# Reviewing a helical minibinder against a Sharpea hydrolase

Target, a Sharpea hydrolase or one domain of it: MYIFLDIDGVLNTYNKHPANKRSIHSAHLIMLKKLIDETQAKIILISNWKFVPAALQECKLALESCHLHLDGITKDDMVHRGQGIIDYIHDHKIQNYVILDDDCFSDYNDELKRHLVLIDARYGLRPSDLHKAYKILIDEVPA

Starting binder, 65 residues: MDKDYKKMYKEILKEVLKNGKDEETIDYFREIVGDDMKSDGVDFSEEEVKEIYKIFDEKKKKLNQ

Co-folded model of the target and the binder:
Amino acid sequence: MYIFLDIDGVLNTYNKHPANKRSIHSAHLIMLKKLIDETQAKIILISNWKFVPAALQECKLALESCHLHLDGITKDDMVHRGQGIIDYIHDHKIQNYVILDDDCFSDYNDELKRHLVLIDARYGLRPSDLHKAYKILIDEVPA
Amino acid sequence: MDKDYKKMYKEILKEVLKNGKDEETIDYFREIVGDDMKSDGVDFSEEEVKEIYKIFDEKKKKLNQ
Repeated sequence: MYIFLDIDGVLNTYNKHPANKRSIHSAHLIMLKKLIDETQAKIILISNWKFVPAALQECKLALESCHLHLDGITKDDMVHRGQGIIDYIHDHKIQNYVILDDDCFSDYNDELKRHLVLIDARYGLRPSDLHKAYKILIDEVPA
Repeated sequence: MDKDYKKMYKEILKEVLKNGKDEETIDYFREIVGDDMKSDGVDFSEEEVKEIYKIFDEKKKKLNQ
């Protein structure tokens, strides 16, 4: 099971409340930890934070503070986030996954959209989002 | 769905409140949970919402003692 994880608007509210700190908020980390404990899902970073070494390190340290870690990072050009996810899924033969993103990128195809939990960036990750993510991760895929 | 949505929601609430170390974290979570309880498909009664806010108020009192 895999979680494709954005940061801004998911683990903070900076996009909608720029007066708030951009740093990852512990309330969202605790919620993410809950989902990981129940699913054992791997965390794959899709955020543009991956392009800035200091931001990527801040992400890693924040996850570590809740006993989490990145299991991988998608590769893209900041514009084609969906292609980065598709390539990662193909390369790792991923079957069960969820995307946690506050934005539905233009290259998110119908398959990716079925796995997307579109998060309201005003609030970031919330209990209702975790419930949707859990259902997507644990639902059986017909043979 | 086999899992009770309200039960899962309350478990998440308890986990954040248990691990919240300061008043800012409790206030942050309270703000985002309030609107979540009002969204379509989340069937909390007015009395259930009041009880959840009471839990937040009790946690904040403990932090200020």

The site is a largely nonpolar patch formed by target A27, I30, M31, P127 and L130, bordered by histidines, Y123, S128 and the basic K34 and R126. The binder lays its first two helices across it. All structures and outcomes here are computed, and none has been tested experimentally. Each design is compared with the parent, the best design so far.

## 1. E24K + F29M + D35R

The modelled interface deteriorates, and no reliable pose emerges. In the parent, E24 hydrogen-bonds to target H25, F29 covers target A27, M31 and P127, and D35 forms a salt bridge with target R126. Reversing that last charge plausibly creates repulsion, though any of the substitutions could contribute.

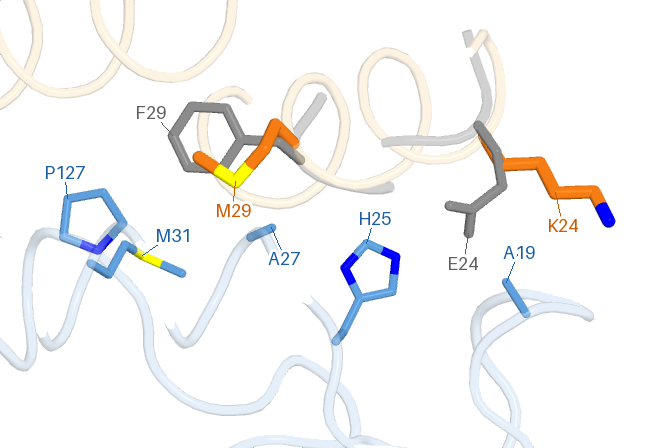
F29M and E24K near target H25, A27, M31 and P127, with old side chains gray, new ones orange and target residues blue. Dashes in these pictures mark polar contacts in a single prediction; the discussion ignores those that don't recur across predictions.

## 2. T25W + Y28N

This pair gives a predicted loss. Binder Y28 lies against target H25, A27 and H28, hydrogen-bonding to H28, whereas asparagine only grazes target K16. Binder W25 trades target H25 for A27 and a hydrogen bond to S26, apparently too little to replace the lost ring.

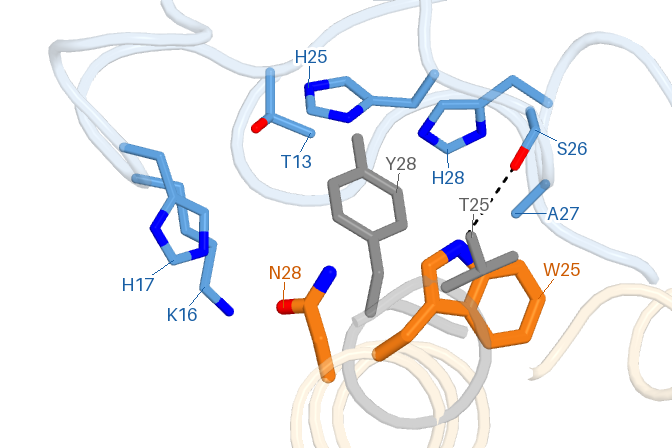
Y28N and T25W beside target H25, S26, A27 and H28.

## 3. G20S + K60E

The prediction is essentially unchanged, and the parent stays. Neither position, in the binder's first connecting loop and third helix respectively, holds a steady target contact before or after.

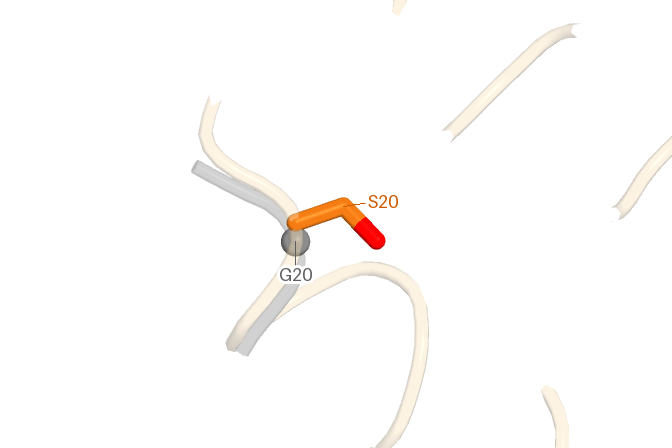
G20S, with no target residue close enough to draw.

## 4. Y9L + V16E + I32G

The design is far less likely to bind, by the model, and has no dependable pose. The parent's Y9 rests on target P127, V16 on target I30, and I32 on target Y123 and R126. Shrinking, charging and removing these side chains probably strips away nonpolar packing, and glycine may also weaken helix 2.

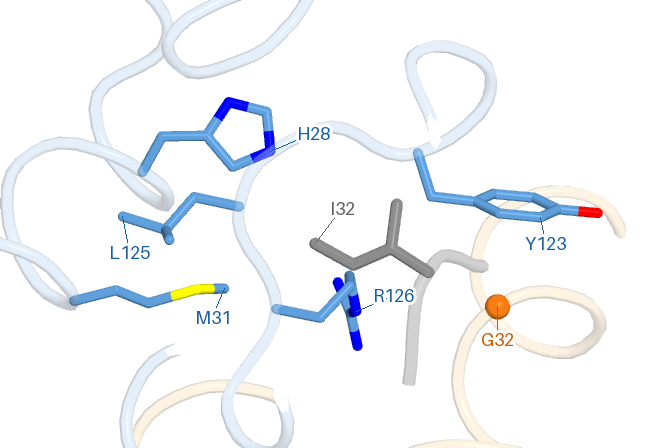
I32G near target Y123 and R126.

## 5. Y5F + N19D + Y28W

The modelled interface improves, and this design becomes the parent. Binder W28 keeps the packing on target H25, A27 and H28 without tyrosine's hydrogen bond, suggesting that a broad ring matters more than the hydroxyl. Binder F5 retains target H131 but leaves S128, while binder D19 lets go of target I30. No substitution can be credited alone.

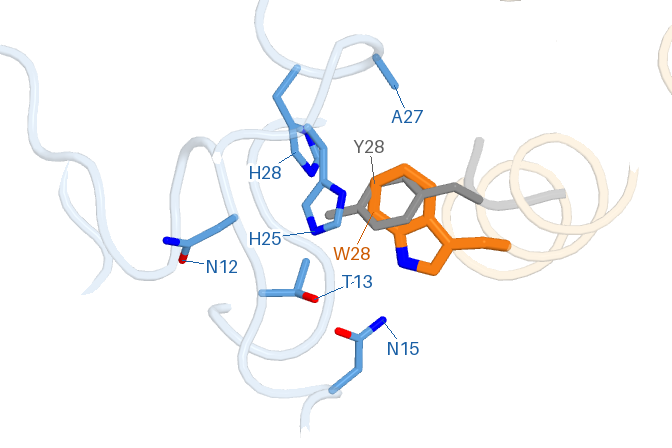
Y28W against target H25, A27 and H28.

## 6. I12S + S39M

A large predicted loss follows, with no convincing pose. Binder I12 sits centrally, against target M31, K34, P127 and L130, while binder S39 only skims target R126 and S128. A small polar serine on that nonpolar patch is the likelier cause.

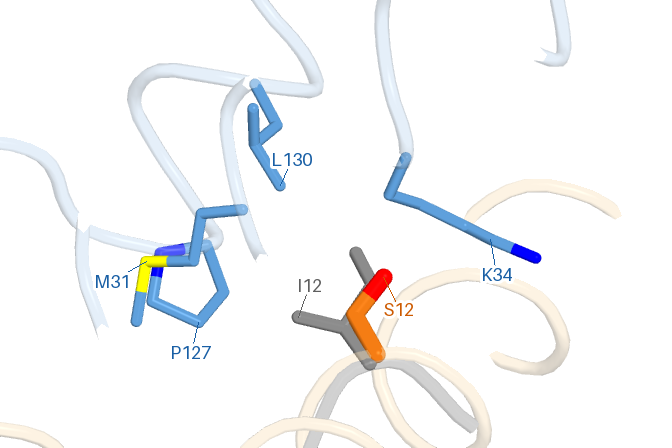
I12S among target M31, K34, P127 and L130.

## 7. I12L + K21Y + I32A + D35W

The modelled interface deteriorates sharply. Binder L12 misses target L130, and binder A32 leaves target Y123 and scarcely reaches R126. Binder W35 keeps target Y123 but cannot form the R126 salt bridge. Binder Y21 exchanges a hydrogen bond to target S26 for packing on I30. These losses probably add up.

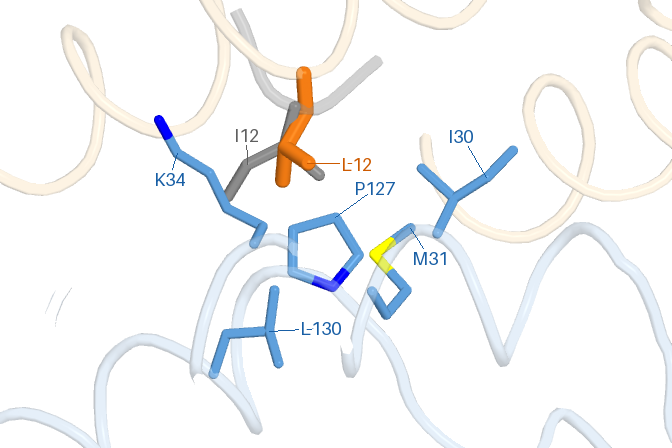
I12L near target M31, K34, P127 and L130.

## 8. Y9I + L13I + K21I

Binding becomes less likely, by the model, and the pose shifts. Binder I9 hardly reaches target P127, I13 loses a marginal contact there, and I21 cannot hydrogen-bond to target S26. Binder V16 also leaves target A27 and I30. Aromatic rings stack well on proline, which may favor tyrosine at position 9.

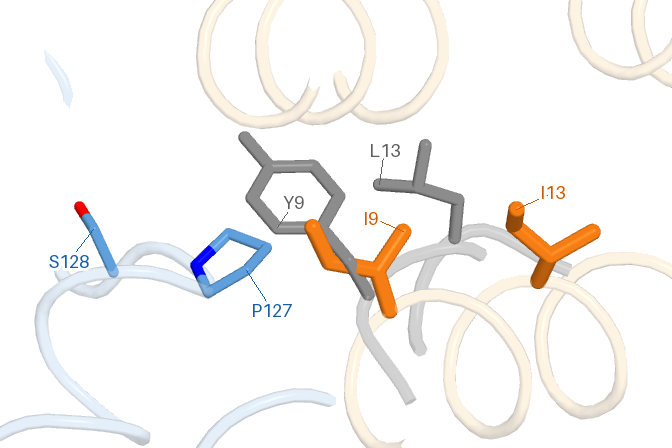
Y9I and L13I near target P127 and S128.

## 9. I12F + L13M + K21G + D36N

The predicted loss is large, and the binder moves. Its F12 adds target I30 to the existing contacts, but M13 and G21 make no steady ones. Binder D36 forms a salt bridge with target R126 and hydrogen bonds to the S128 backbone and side chain; neutral N36 gives these up for packing on target Y123. That lost polar anchor may explain much of the decline.

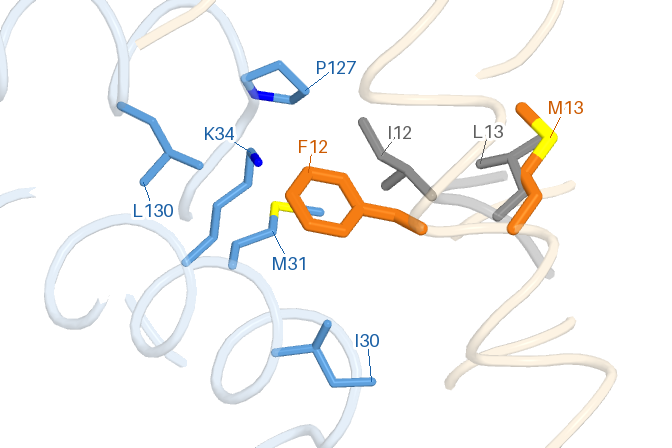
I12F and L13M near target I30, M31, K34, P127 and L130, with the old binder laid onto the new pose.

## 10. E11G + I12D + D36M

The modelled interface deteriorates severely, leaving no trustworthy pose. Aspartate at binder position 12 would put charge against target M31 and L130, while methionine at 36 cannot reproduce the polar bonds to target R126 and S128. Binder E11 only brushes target K34, so it probably matters less.

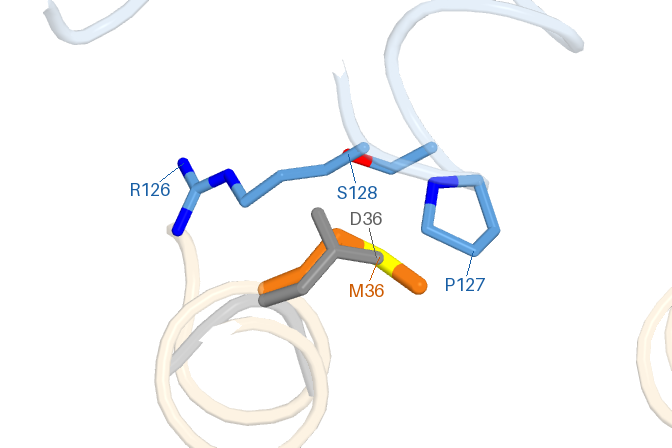
D36M near target R126 and S128, with the variant laid onto the parent's pose.

## 11. E15V + K21I + W28Q + S39D

By the model, binding is much less likely, and the placement is uncertain. The substitutions remove binder W28's ring from target H25, A27 and H28, and binder K21's hydrogen bond to target S26. They also alter E15, which lies on target I30, and the peripheral S39. The ring is a plausible main loss.

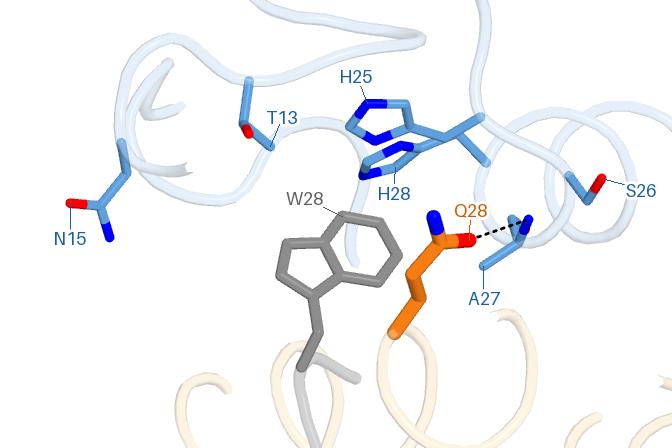
W28Q near target H25, A27 and H28.

## 12. Y9H + E11Q + E15Y + W28F

The result is a large predicted loss without a settled pose. Binder positions 9 and 28 keep rings, but smaller ones, facing target P127 and H28 respectively. Positions 11 and 15 lose their charges near target K34 and I30. Aromatic character alone seems insufficient, although the effects cannot be separated.

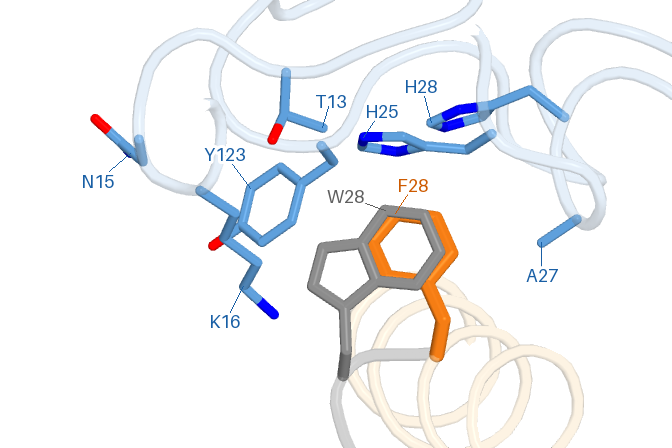
W28F near target H25, A27 and H28.

## 13. L13Y + V16F + I32V + D36Y

The modelled interface deteriorates greatly, and no pose is reliable. Binder Y36 removes the carboxylate serving target R126 and S128, and V32 offers less reach toward target Y123. Rings at binder positions 13 and 16 may crowd target P127, A27 and I30.

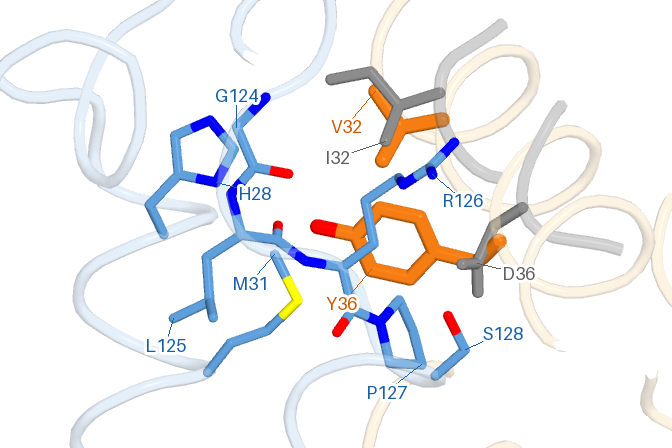
D36Y and I32V near target R126, P127 and S128, with the variant laid onto the parent's pose.

## 14. F5L + I32F + V42I

This design is far less likely to bind, by the model, and sits differently. Binder L5 moves from target H131 to P127 and S128, and binder F32 and I42 also meet P127. Both binder F32 and D35 are now off target Y123, so the new packing seems to come at the expense of the parent's fit.

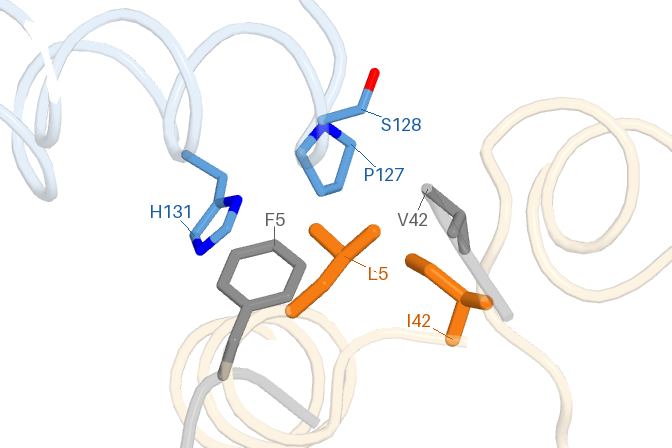
F5L and V42I near target P127, S128 and H131.

## 15. G20Q + M37L

A predicted gain makes this the new parent. Binder Q20 only grazes target S26, and position 37 has no steady target contact with either side chain. The contacts do not explain the gain; an effect on the binder's own fold is possible.

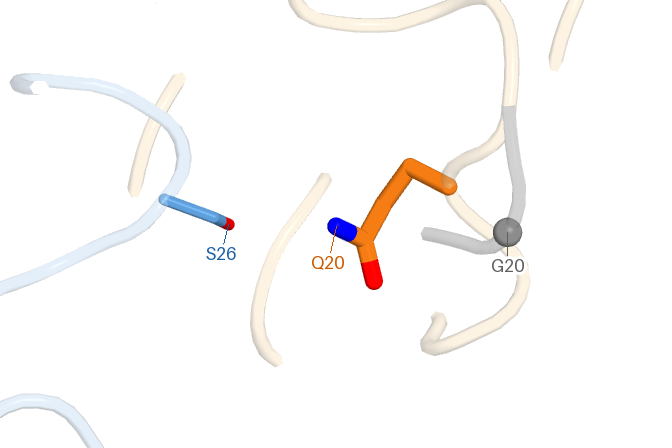
G20Q near target S26.

## 16. M1R + I32F

The modelled interface deteriorates substantially. Binder R1 loses a faint contact with target H131. Binder F32 keeps target Y123 and R126, adding M31, P127 and a backbone hydrogen bond to R126, while binder I12 leaves target L130. Both designs with F32 fare badly, suggesting excess bulk despite the added contacts here.

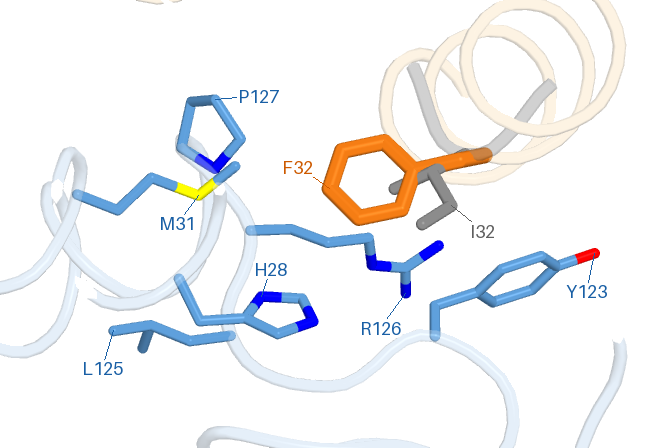
I32F among target M31, Y123, R126 and P127.

## 17. Y9K + S39A + V42F

The model predicts a large loss and cannot place the binder with confidence. Lysine replaces the ring on target P127 and brings positive charge toward a basic region. Binder positions 39 and 42 only skirt target S128, though phenylalanine could crowd that edge.

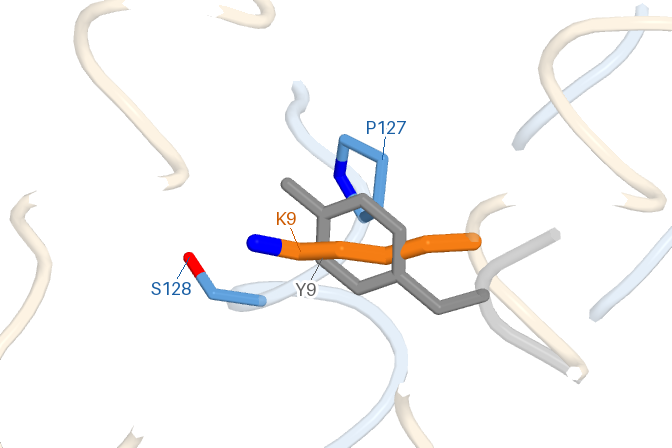
Y9K near target P127 and S128.

## 18. L17V + I32L + S39V + K59R

Binding is more likely, by the model, and this design becomes the parent. Binder L32 keeps target Y123 and R126, and V39 now packs against target S128. Binder D19 gains a hydrogen bond to target S26 and contact with I30, although binder I12 leaves target P127 and L130. Positions 17 and 59 stay off the interface. Better fit at 32 and 39 is plausible, but neither is isolated.

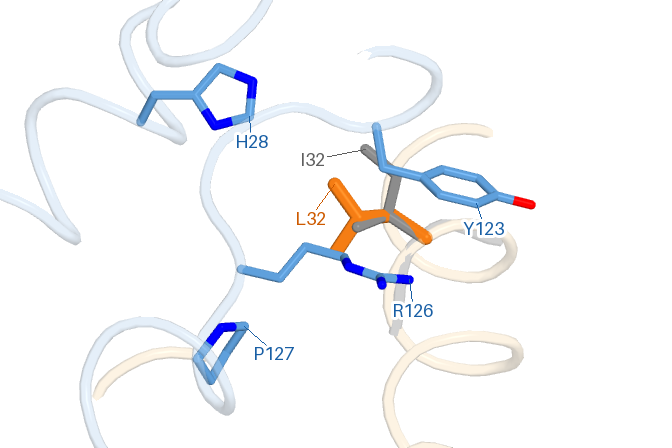
I32L beside target Y123 and R126.

## 19. D19I + W28Q + D35E

The modelled interface deteriorates, so the parent stays. Binder Q28 loses the packing that tryptophan now makes on target H17, A27 and H28. Binder I19 touches target S26 and I30 without the hydrogen bond. Binder E35 keeps target Y123 but loses the R126 salt bridge, suggesting that side-chain length matters as well as charge.

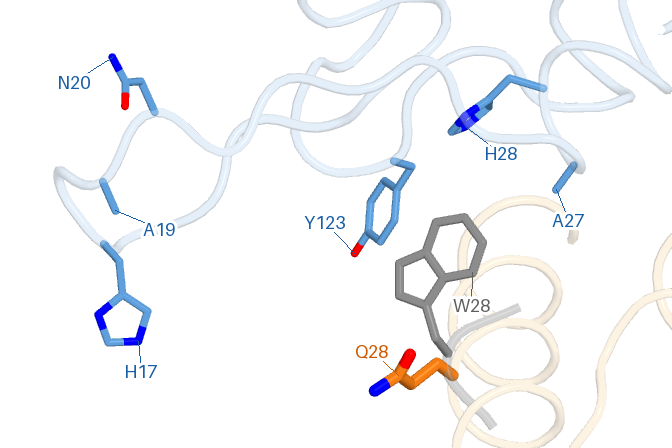
W28Q near target H17, A27 and H28.

## What the predictions favor

Design 18 is the best overall, with a confidently modelled interface and a large predicted gain over the start. It carries Y5F + L17V + N19D + G20Q + Y28W + I32L + M37L + S39V + K59R.

Final binder: MDKDFKKMYKEILKEVVKDQKDEETIDWFRELVGDDLKVDGVDFSEEEVKEIYKIFDERKKKLNQ

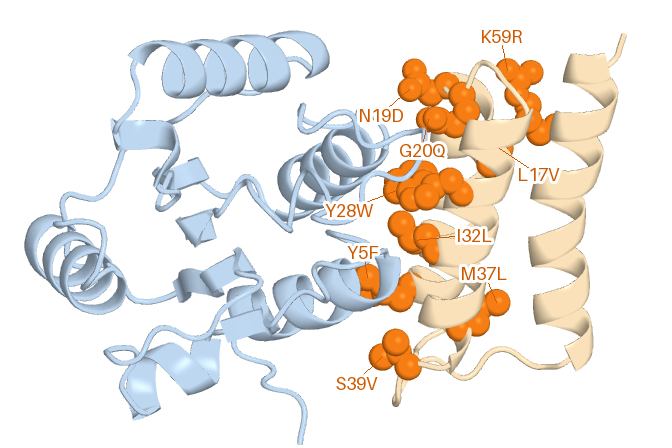
The final complex, with the target pale blue, the binder pale orange and side chains that differ from the start as orange spheres.

Substitutions always come in groups here, so each preference is an inference. On helix 1, the predictions favor aromatic F5 against target H131, Y9 against P127, I12 against M31 and K34, and compact V16 against A27 and I30. Binder D19 adds a hydrogen bond to target S26, and binder E11 pairs with target K34.

On helix 2, they favor a large ring at 28, tryptophan in the best design, against target A27 and H28, and leucine or isoleucine at 32 against target Y123 and R126. Aspartates at 35 and 36 pair with target R126, with D36 also hydrogen-bonding to target S128, where binder V39 packs.

The predictions argue against replacing Y9, I12 or either of those aspartates, against small polar residues at 28, and against shrinking 32 or making it aromatic. Extra contacts are no guarantee: this target appears to favor closely fitted nonpolar side chains beside a preserved acidic anchor at its R126.